# Mutating a nanobody against a Bacillaceae phosphohexomutase

Target, a phosphohexomutase sequence that may be one domain of the enzyme: MYKWDVKGKAVFSFNEQYLLLSVIKGDGILVHSGEQYSLKKGTHLIIPVGLGEFEVDGDCELMVVSHP

Starting nanobody: QVQLQESGGGTVQPGGSLKLSCSAAPEIDVRYYDMGWFRQAPGQEREFVAGIIRNTGRTYYADSVKGRFTISRDNAMNAVYLQMNSVKAEDTAVYYCAASRDINILNRAEGMDYWGQGTQVTVSS

A model of the two together, with the target as the first chain:
Amino acid sequence: MYKWDVKGKAVFSFNEQYLLLSVIKGDGILVHSGEQYSLKKGTHLIIPVGLGEFEVDGDCELMVVSHP
Amino acid sequence: QVQLQESGGGTVQPGGSLKLSCSAAPEIDVRYYDMGWFRQAPGQEREFVAGIIRNTGRTYYADSVKGRFTISRDNAMNAVYLQMNSVKAEDTAVYYCAASRDINILNRAEGMDYWGQGTQVTVSS
Repeated sequence: MYKWDVKGKAVFSFNEQYLLLSVIKGDGILVHSGEQYSLKKGTHLIIPVGLGEFEVDGDCELMVVSHP
Repeated sequence: QVQLQESGGGTVQPGGSLKLSCSAAPEIDVRYYDMGWFRQAPGQEREFVAGIIRNTGRTYYADSVKGRFTISRDNAMNAVYLQMNSVKAEDTAVYYCAASRDINILNRAEGMDYWGQGTQVTVSS
């Protein structure tokens, strides 16, 4: 389990696991392959296996759990 | 037991070019690790320069170097490179190679698991 503080653009990369992402505080956008997803406090996302990487642009705190 | 080894640093004139190399130990297979270059000038924090994503090879650059620097990866040599063109005085720094296997934030130092010892680049007239 990780807590990440994002200010500005952050490029997240992960391997063969899916991620459970929760926005604890703040807001931003998640960008992958030109698609944008709103992030705000209380947002919960499942990032599927094989996505590879995504960008978050904002001012937010994220809780991230990887599942093998 | 050096996991990442940088080379190619030195003195270069403004507007000149320099190529940095990072050789990875066999346990850091550059195909399956995010690889990056960071730099640190005296009195400053280590800052992101360029990165290359595992598998796909997609590249990312700090705005300050975009269009001037190019990161590349050589899977056969298990190495990554930083081609520095049109260098400026503000590019003077110690340059570090870095790598991460797991969940990572490519453009932030705290996302990296392995670091080289650094190579000095000095841009001076």

The site consists of target strand residues Y2, W4–K7, K9–S13, L19, E53, E55, V64 and S66, plus loop residues F14–E16. Numbering runs sequentially along each chain, without an antibody scheme. All structures and binding effects here are computed, not measured. Each mutant is made from, and compared with, the best design so far, called the baseline.

## I103G

Glycine replaces I103 in CDR3. The starting nanobody has no reliable placement on the target, so the isoleucine's partners are unknown.

Predicted binding gets worse, and the baseline stays. The mutant is also unplaced, leaving no contacts to explain the result.

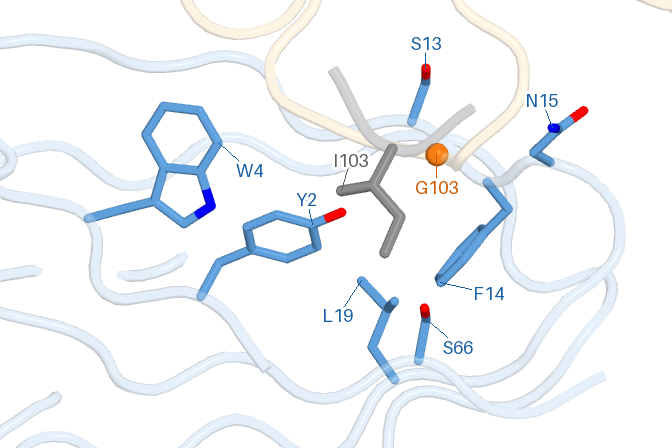
I103G near target Y2, W4, F14 and L19, with the old side chain gray, the new one orange and target residues blue. Throughout, dashed lines are the polar contacts of just the one model drawn; the description keeps to bonds found in a majority of the models.

## D102N/G111S

These CDR3 mutations remove a negative charge and give a glycine position a small polar side chain. Neither original residue has assignable contacts.

The mutant is predicted to bind better and becomes the baseline. It now adopts a defined pose, although N102 only grazes target S13 and S111 makes no consistent contact. The loop's shape may have changed, but neither mutation can be credited alone.

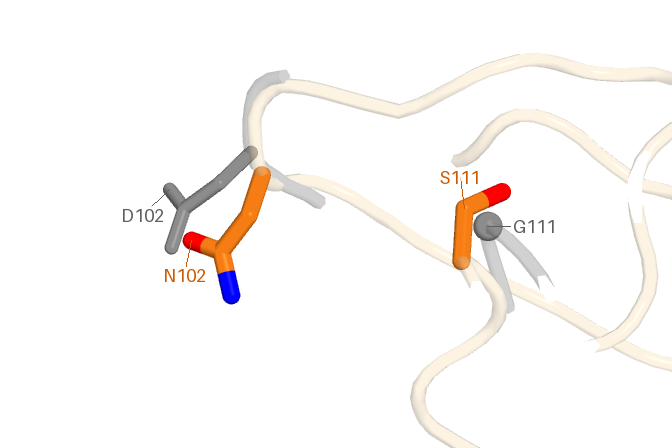
D102N/G111S, with no target residue close enough to draw.

## L106G

CDR3's L106 rests against target V11, and their backbones share a hydrogen bond. Glycine removes the side chain.

The prediction is for far worse binding, so leucine stays. No dependable pose remains. Glycine can still form backbone bonds, which suggests that leucine's nonpolar contact or lower flexibility holds this pairing together.

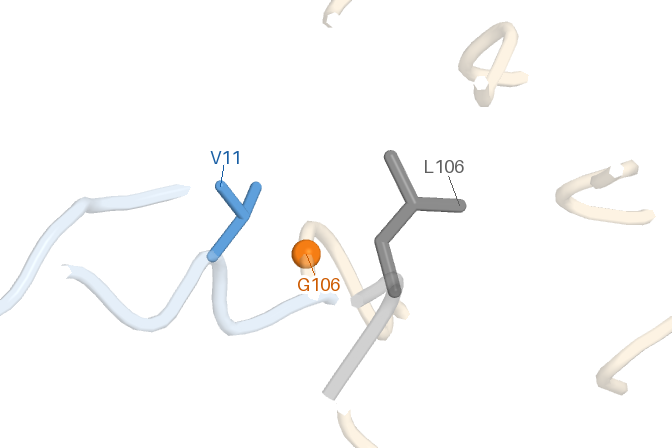
L106G beside target V11, with the mutant laid onto the earlier pose.

## L106I

The same leucine, paired with target V11, becomes its isomer isoleucine.

Predicted binding is about the same, and the baseline is unchanged. I106 preserves both the backbone bond and the packing, so either aliphatic shape seems to suit V11.

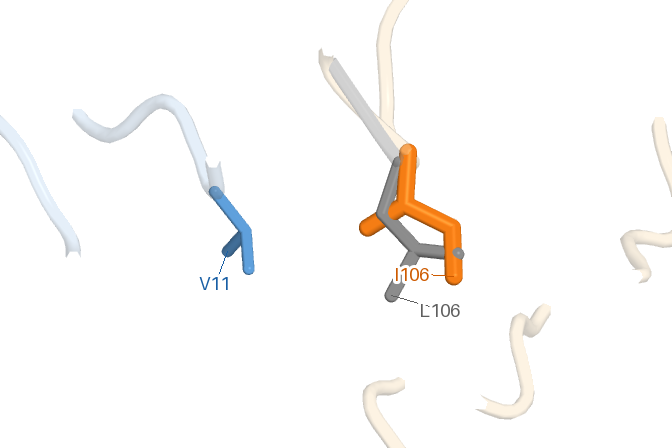
L106I beside target V11.

## Y60S

In CDR2, Y60 lies against target V11 and E55. Serine keeps a hydroxyl but drops the ring.

This mutant is predicted to bind worse and is set aside. Its placement becomes uncertain, probably because serine is too short to cover the same surface.

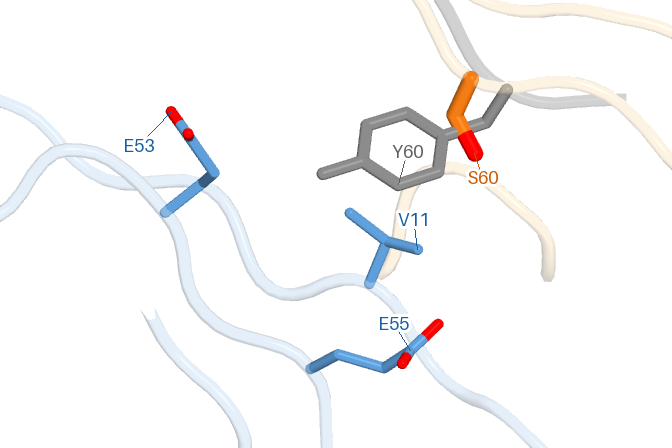
Y60S with target V11, E53 and E55.

## R58H

Histidine replaces CDR2's R58, which only brushes target E53.

Better predicted binding makes this the new baseline. H58 both hydrogen-bonds to E53 and lies against it, while nanobody R54 gains a bond to the backbone of target S13. Arginine's charge might seem ideal for glutamate, but the compact ring apparently positions its donor better.

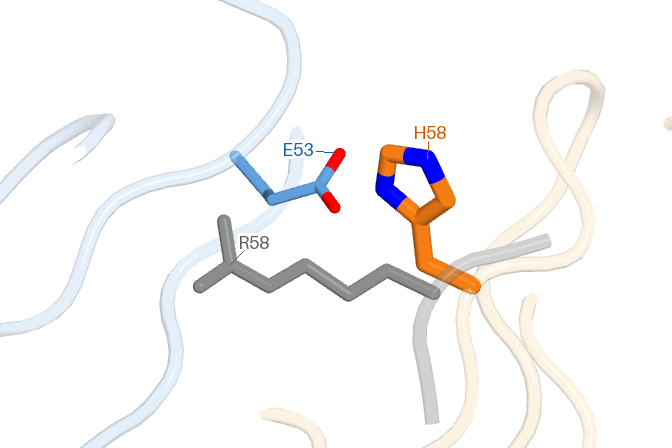
R58H beside target E53.

## R108Y

R108 in CDR3 hydrogen-bonds to the backbone of target K7 and K9. Tyrosine substitutes a neutral aromatic ring.

The mutant is predicted to bind better and is carried forward. Y108 keeps the K7 bond and adds packing against target A10, although the K9 bond and nanobody R54's bond to the target S13 backbone disappear. Nonpolar contact, and perhaps less positive charge near the lysines, may outweigh those losses.

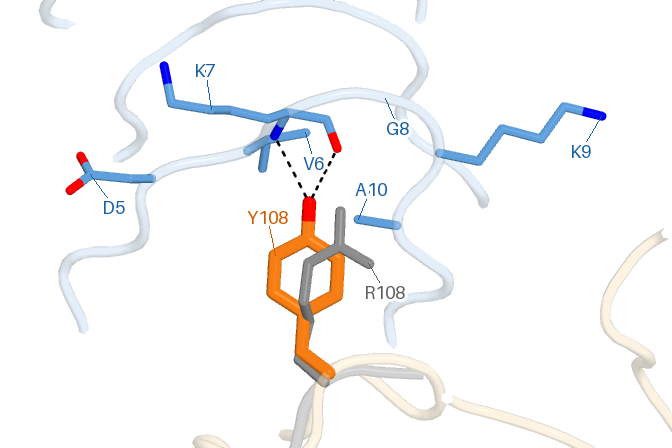
R108Y with target D5 through A10.

## I103G on the current baseline

Nanobody I103 now nestles among target Y2, W4, F14, L19 and S66. Glycine is again put in its place.

Binding is predicted to be worse, so isoleucine remains. G103 makes only glancing contact with target S13, F14 and Q17. Nanobody Y108 gains a bond to the target D5 backbone, but this apparently cannot make up for vacating a largely hydrophobic patch.

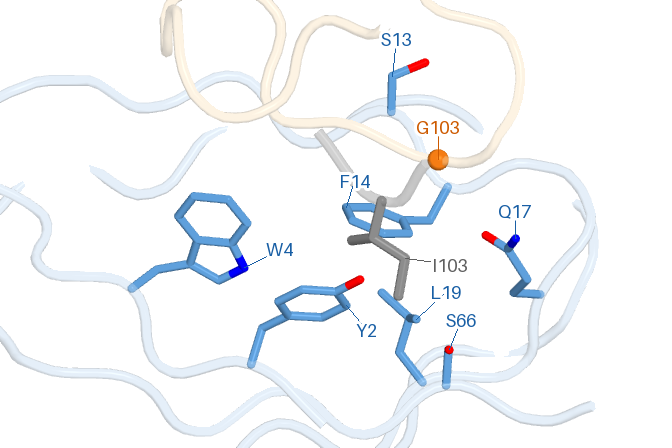
I103G with target Y2, W4, F14, L19 and nearby residues.

## I105W

CDR3's I105 sits against target W4, A10 and F12. Tryptophan offers a much larger hydrophobic surface.

The change is rejected, with far worse predicted binding. The nanobody loses its defined pose, plausibly because the rigid indole overfills a space that accommodates isoleucine.

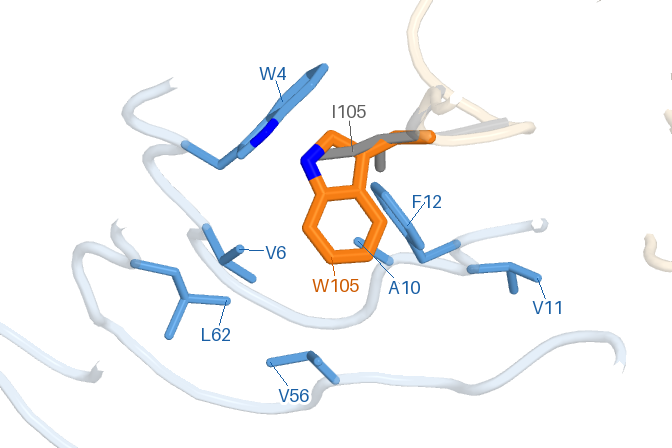
I105W with target W4, A10, F12 and their neighbors.

## L106H

Histidine puts a polar ring at nanobody L106, which still has its packing and backbone bond with target V11.

Predicted binding is far worse, and the baseline stands. The mutant cannot be placed reliably. Alongside the glycine and isoleucine results, this suggests that the position needs aliphatic character as well as bulk.

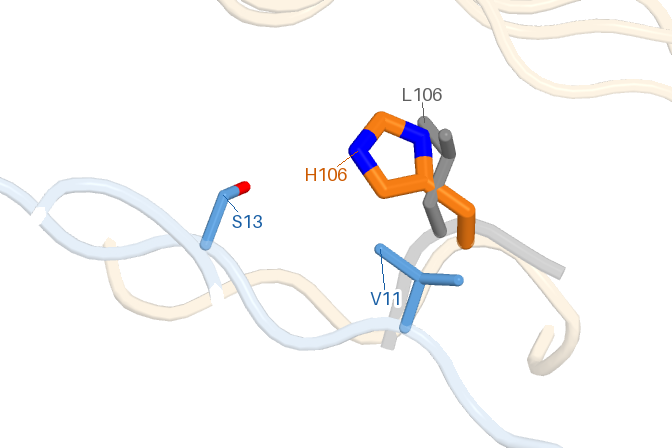
L106H near target V11 and S13.

## R101N

R101 in CDR3 makes only slight contact with target N15. Asparagine is shorter and uncharged.

The mutant takes over as baseline because it is predicted to bind better. N101 has no lasting target contact, but nanobody I103 now also reaches target E16. The benefit may come indirectly, through the loop's position; the contacts do not settle the cause.

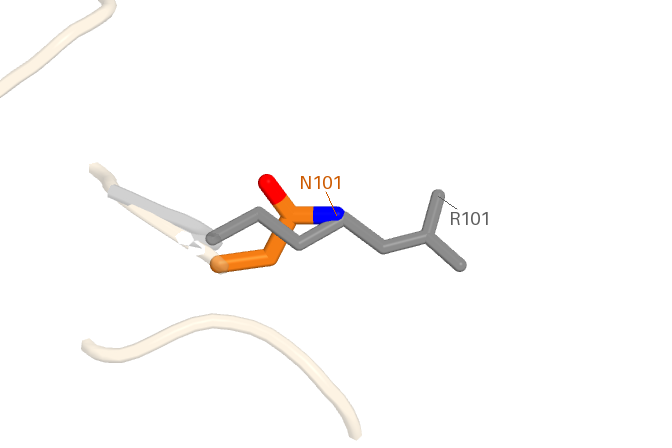
R101N, with no target residue near enough to show.

## Y108W

Nanobody Y108 now lies against target V6 and A10 and bonds to the K7 backbone. Tryptophan enlarges the ring and removes the hydroxyl.

Far worse binding is predicted, so tyrosine is kept. No convincing pose emerges. Both arginine and tyrosine bond to K7 from here, and the broader indole may be unable to fit while doing so.

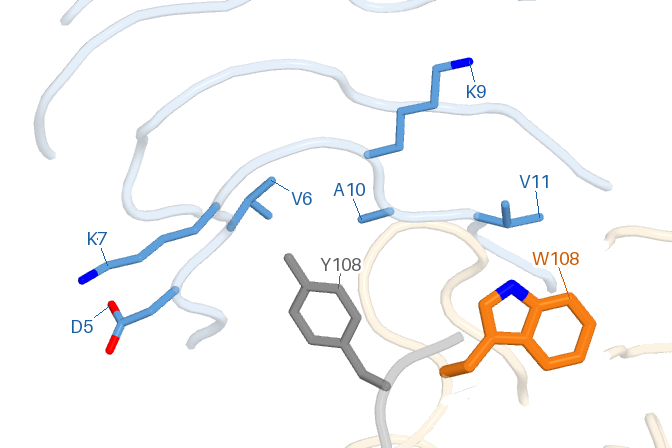
Y108W laid onto the earlier pose, with target D5–K7 and K9–V11.

## R54I

CDR2's R54 hydrogen-bonds to target S13 and lies along S13 and N15. Isoleucine is shorter and nonpolar.

This mutant is predicted to bind far worse and is dropped. I54 only skims those residues, and nanobody I103 loses target E16. Nanobody N55 gains bonds to target N15 and the F14 backbone, and nanobody T56 meets target E53. These additions seem a poor substitute for arginine's reach and hydrogen bonding.

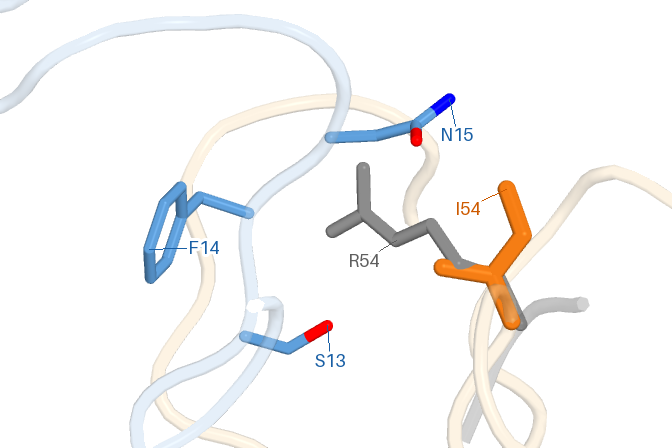
R54I with target S13, F14 and N15.

## R54V

Valine, smaller still, replaces the same arginine beside target S13 and N15.

Here too predicted binding is far worse, and R54 stays. V54 just grazes S13. Nanobody I53 and T56 gain contact with target S13 and E53 respectively, while I103 again loses target E16. Short, branched hydrophobes appear ill suited to this polar surface.

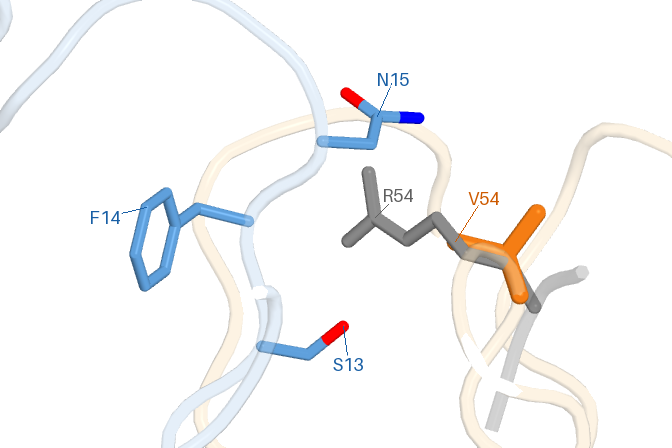
R54V with target S13, F14 and N15.

## L106E

Glutamate introduces a negative charge at nanobody L106, the backbone and packing partner of target V11.

The baseline holds, as the mutant is predicted to bind far worse. Its pose is unresolved. A carboxylate against valine would probably shed water without gaining a polar partner, consistent with an aliphatic preference here.

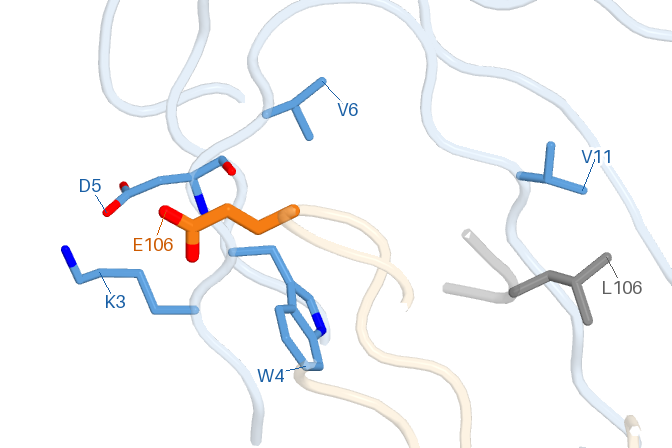
L106E laid onto the earlier pose, with target K3–V6 and V11.

## N107V

CDR3's N107 hydrogen-bonds to the backbone of target K9 and V11. Valine is similar in size but lacks the amide.

The mutation makes predicted binding far worse and is not kept. V107 contacts target A10 without those bonds, while nanobody L106 loses its packing against target V11 and Y108 its packing against A10. New bonds appear from nanobody R54 and N101 to target N15, and from Y108 to the target D5 backbone. The amide likely aligns CDR3 on the strand in a way these cannot replace.

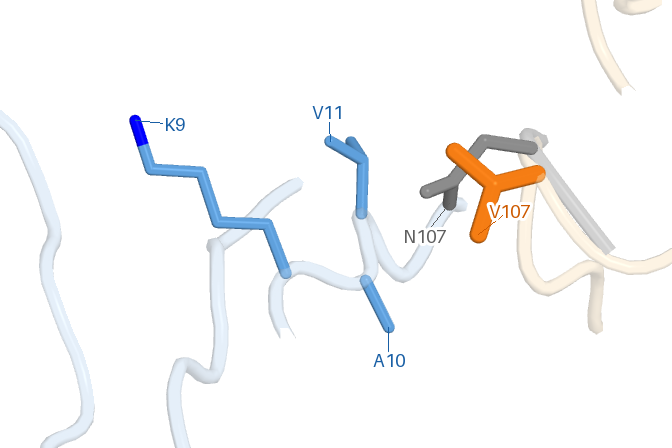
N107V with target K9, A10 and V11.

## The resulting design

The best design overall carries R58H/R101N/D102N/R108Y/G111S. It is predicted to bind far better than the start, with moderate confidence in the modelled interface.

Final nanobody: QVQLQESGGGTVQPGGSLKLSCSAAPEIDVRYYDMGWFRQAPGQEREFVAGIIRNTGHTYYADSVKGRFTISRDNAMNAVYLQMNSVKAEDTAVYYCAASNNINILNYAESMDYWGQGTQVTVSS

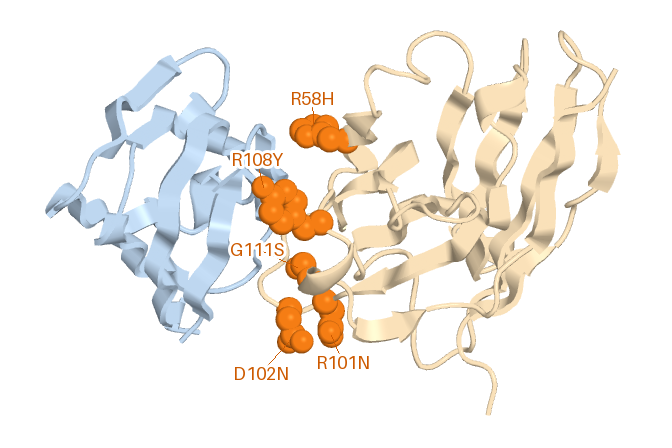
The final complex, with the target pale blue, the nanobody pale orange and side chains that differ from the start as orange spheres.

## What the predictions favor

The core is a CDR3 stretch running along the target strand from K9 to S13. Nanobody N104 and L106 pair backbones with target S13 and V11, while N107 bonds to the K9 and V11 backbone. The predictions favor asparagine at 107 and leucine or isoleucine at 106.

Around this core, they favor isoleucine at nanobody 103, against target Y2, E16, L19 and S66, and at 105, against target W4, A10 and F12. Tyrosine suits 108, covering target V6 and A10 while bonding to the K7 backbone. Asparagine is preferred to arginine at 101. N102 and S111, which ends up against target W4, are supported only as a pair.

CDR2 supplies a more polar face, with a long donor, R54, at target S13 and N15, histidine at 58 for target E53, and Y60 covering target V11 and bonding to E53. Nanobody D34 also bonds to target S13, and I53 and T56 contact target E53, though none of these is mutated.

In the nanobody, the predictions argue against trimming 60, 103 or 106, putting tryptophan at 105 or 108, placing polar side chains at 106, and exchanging the hydrogen-bonding groups at 54 or 107 for short hydrophobes.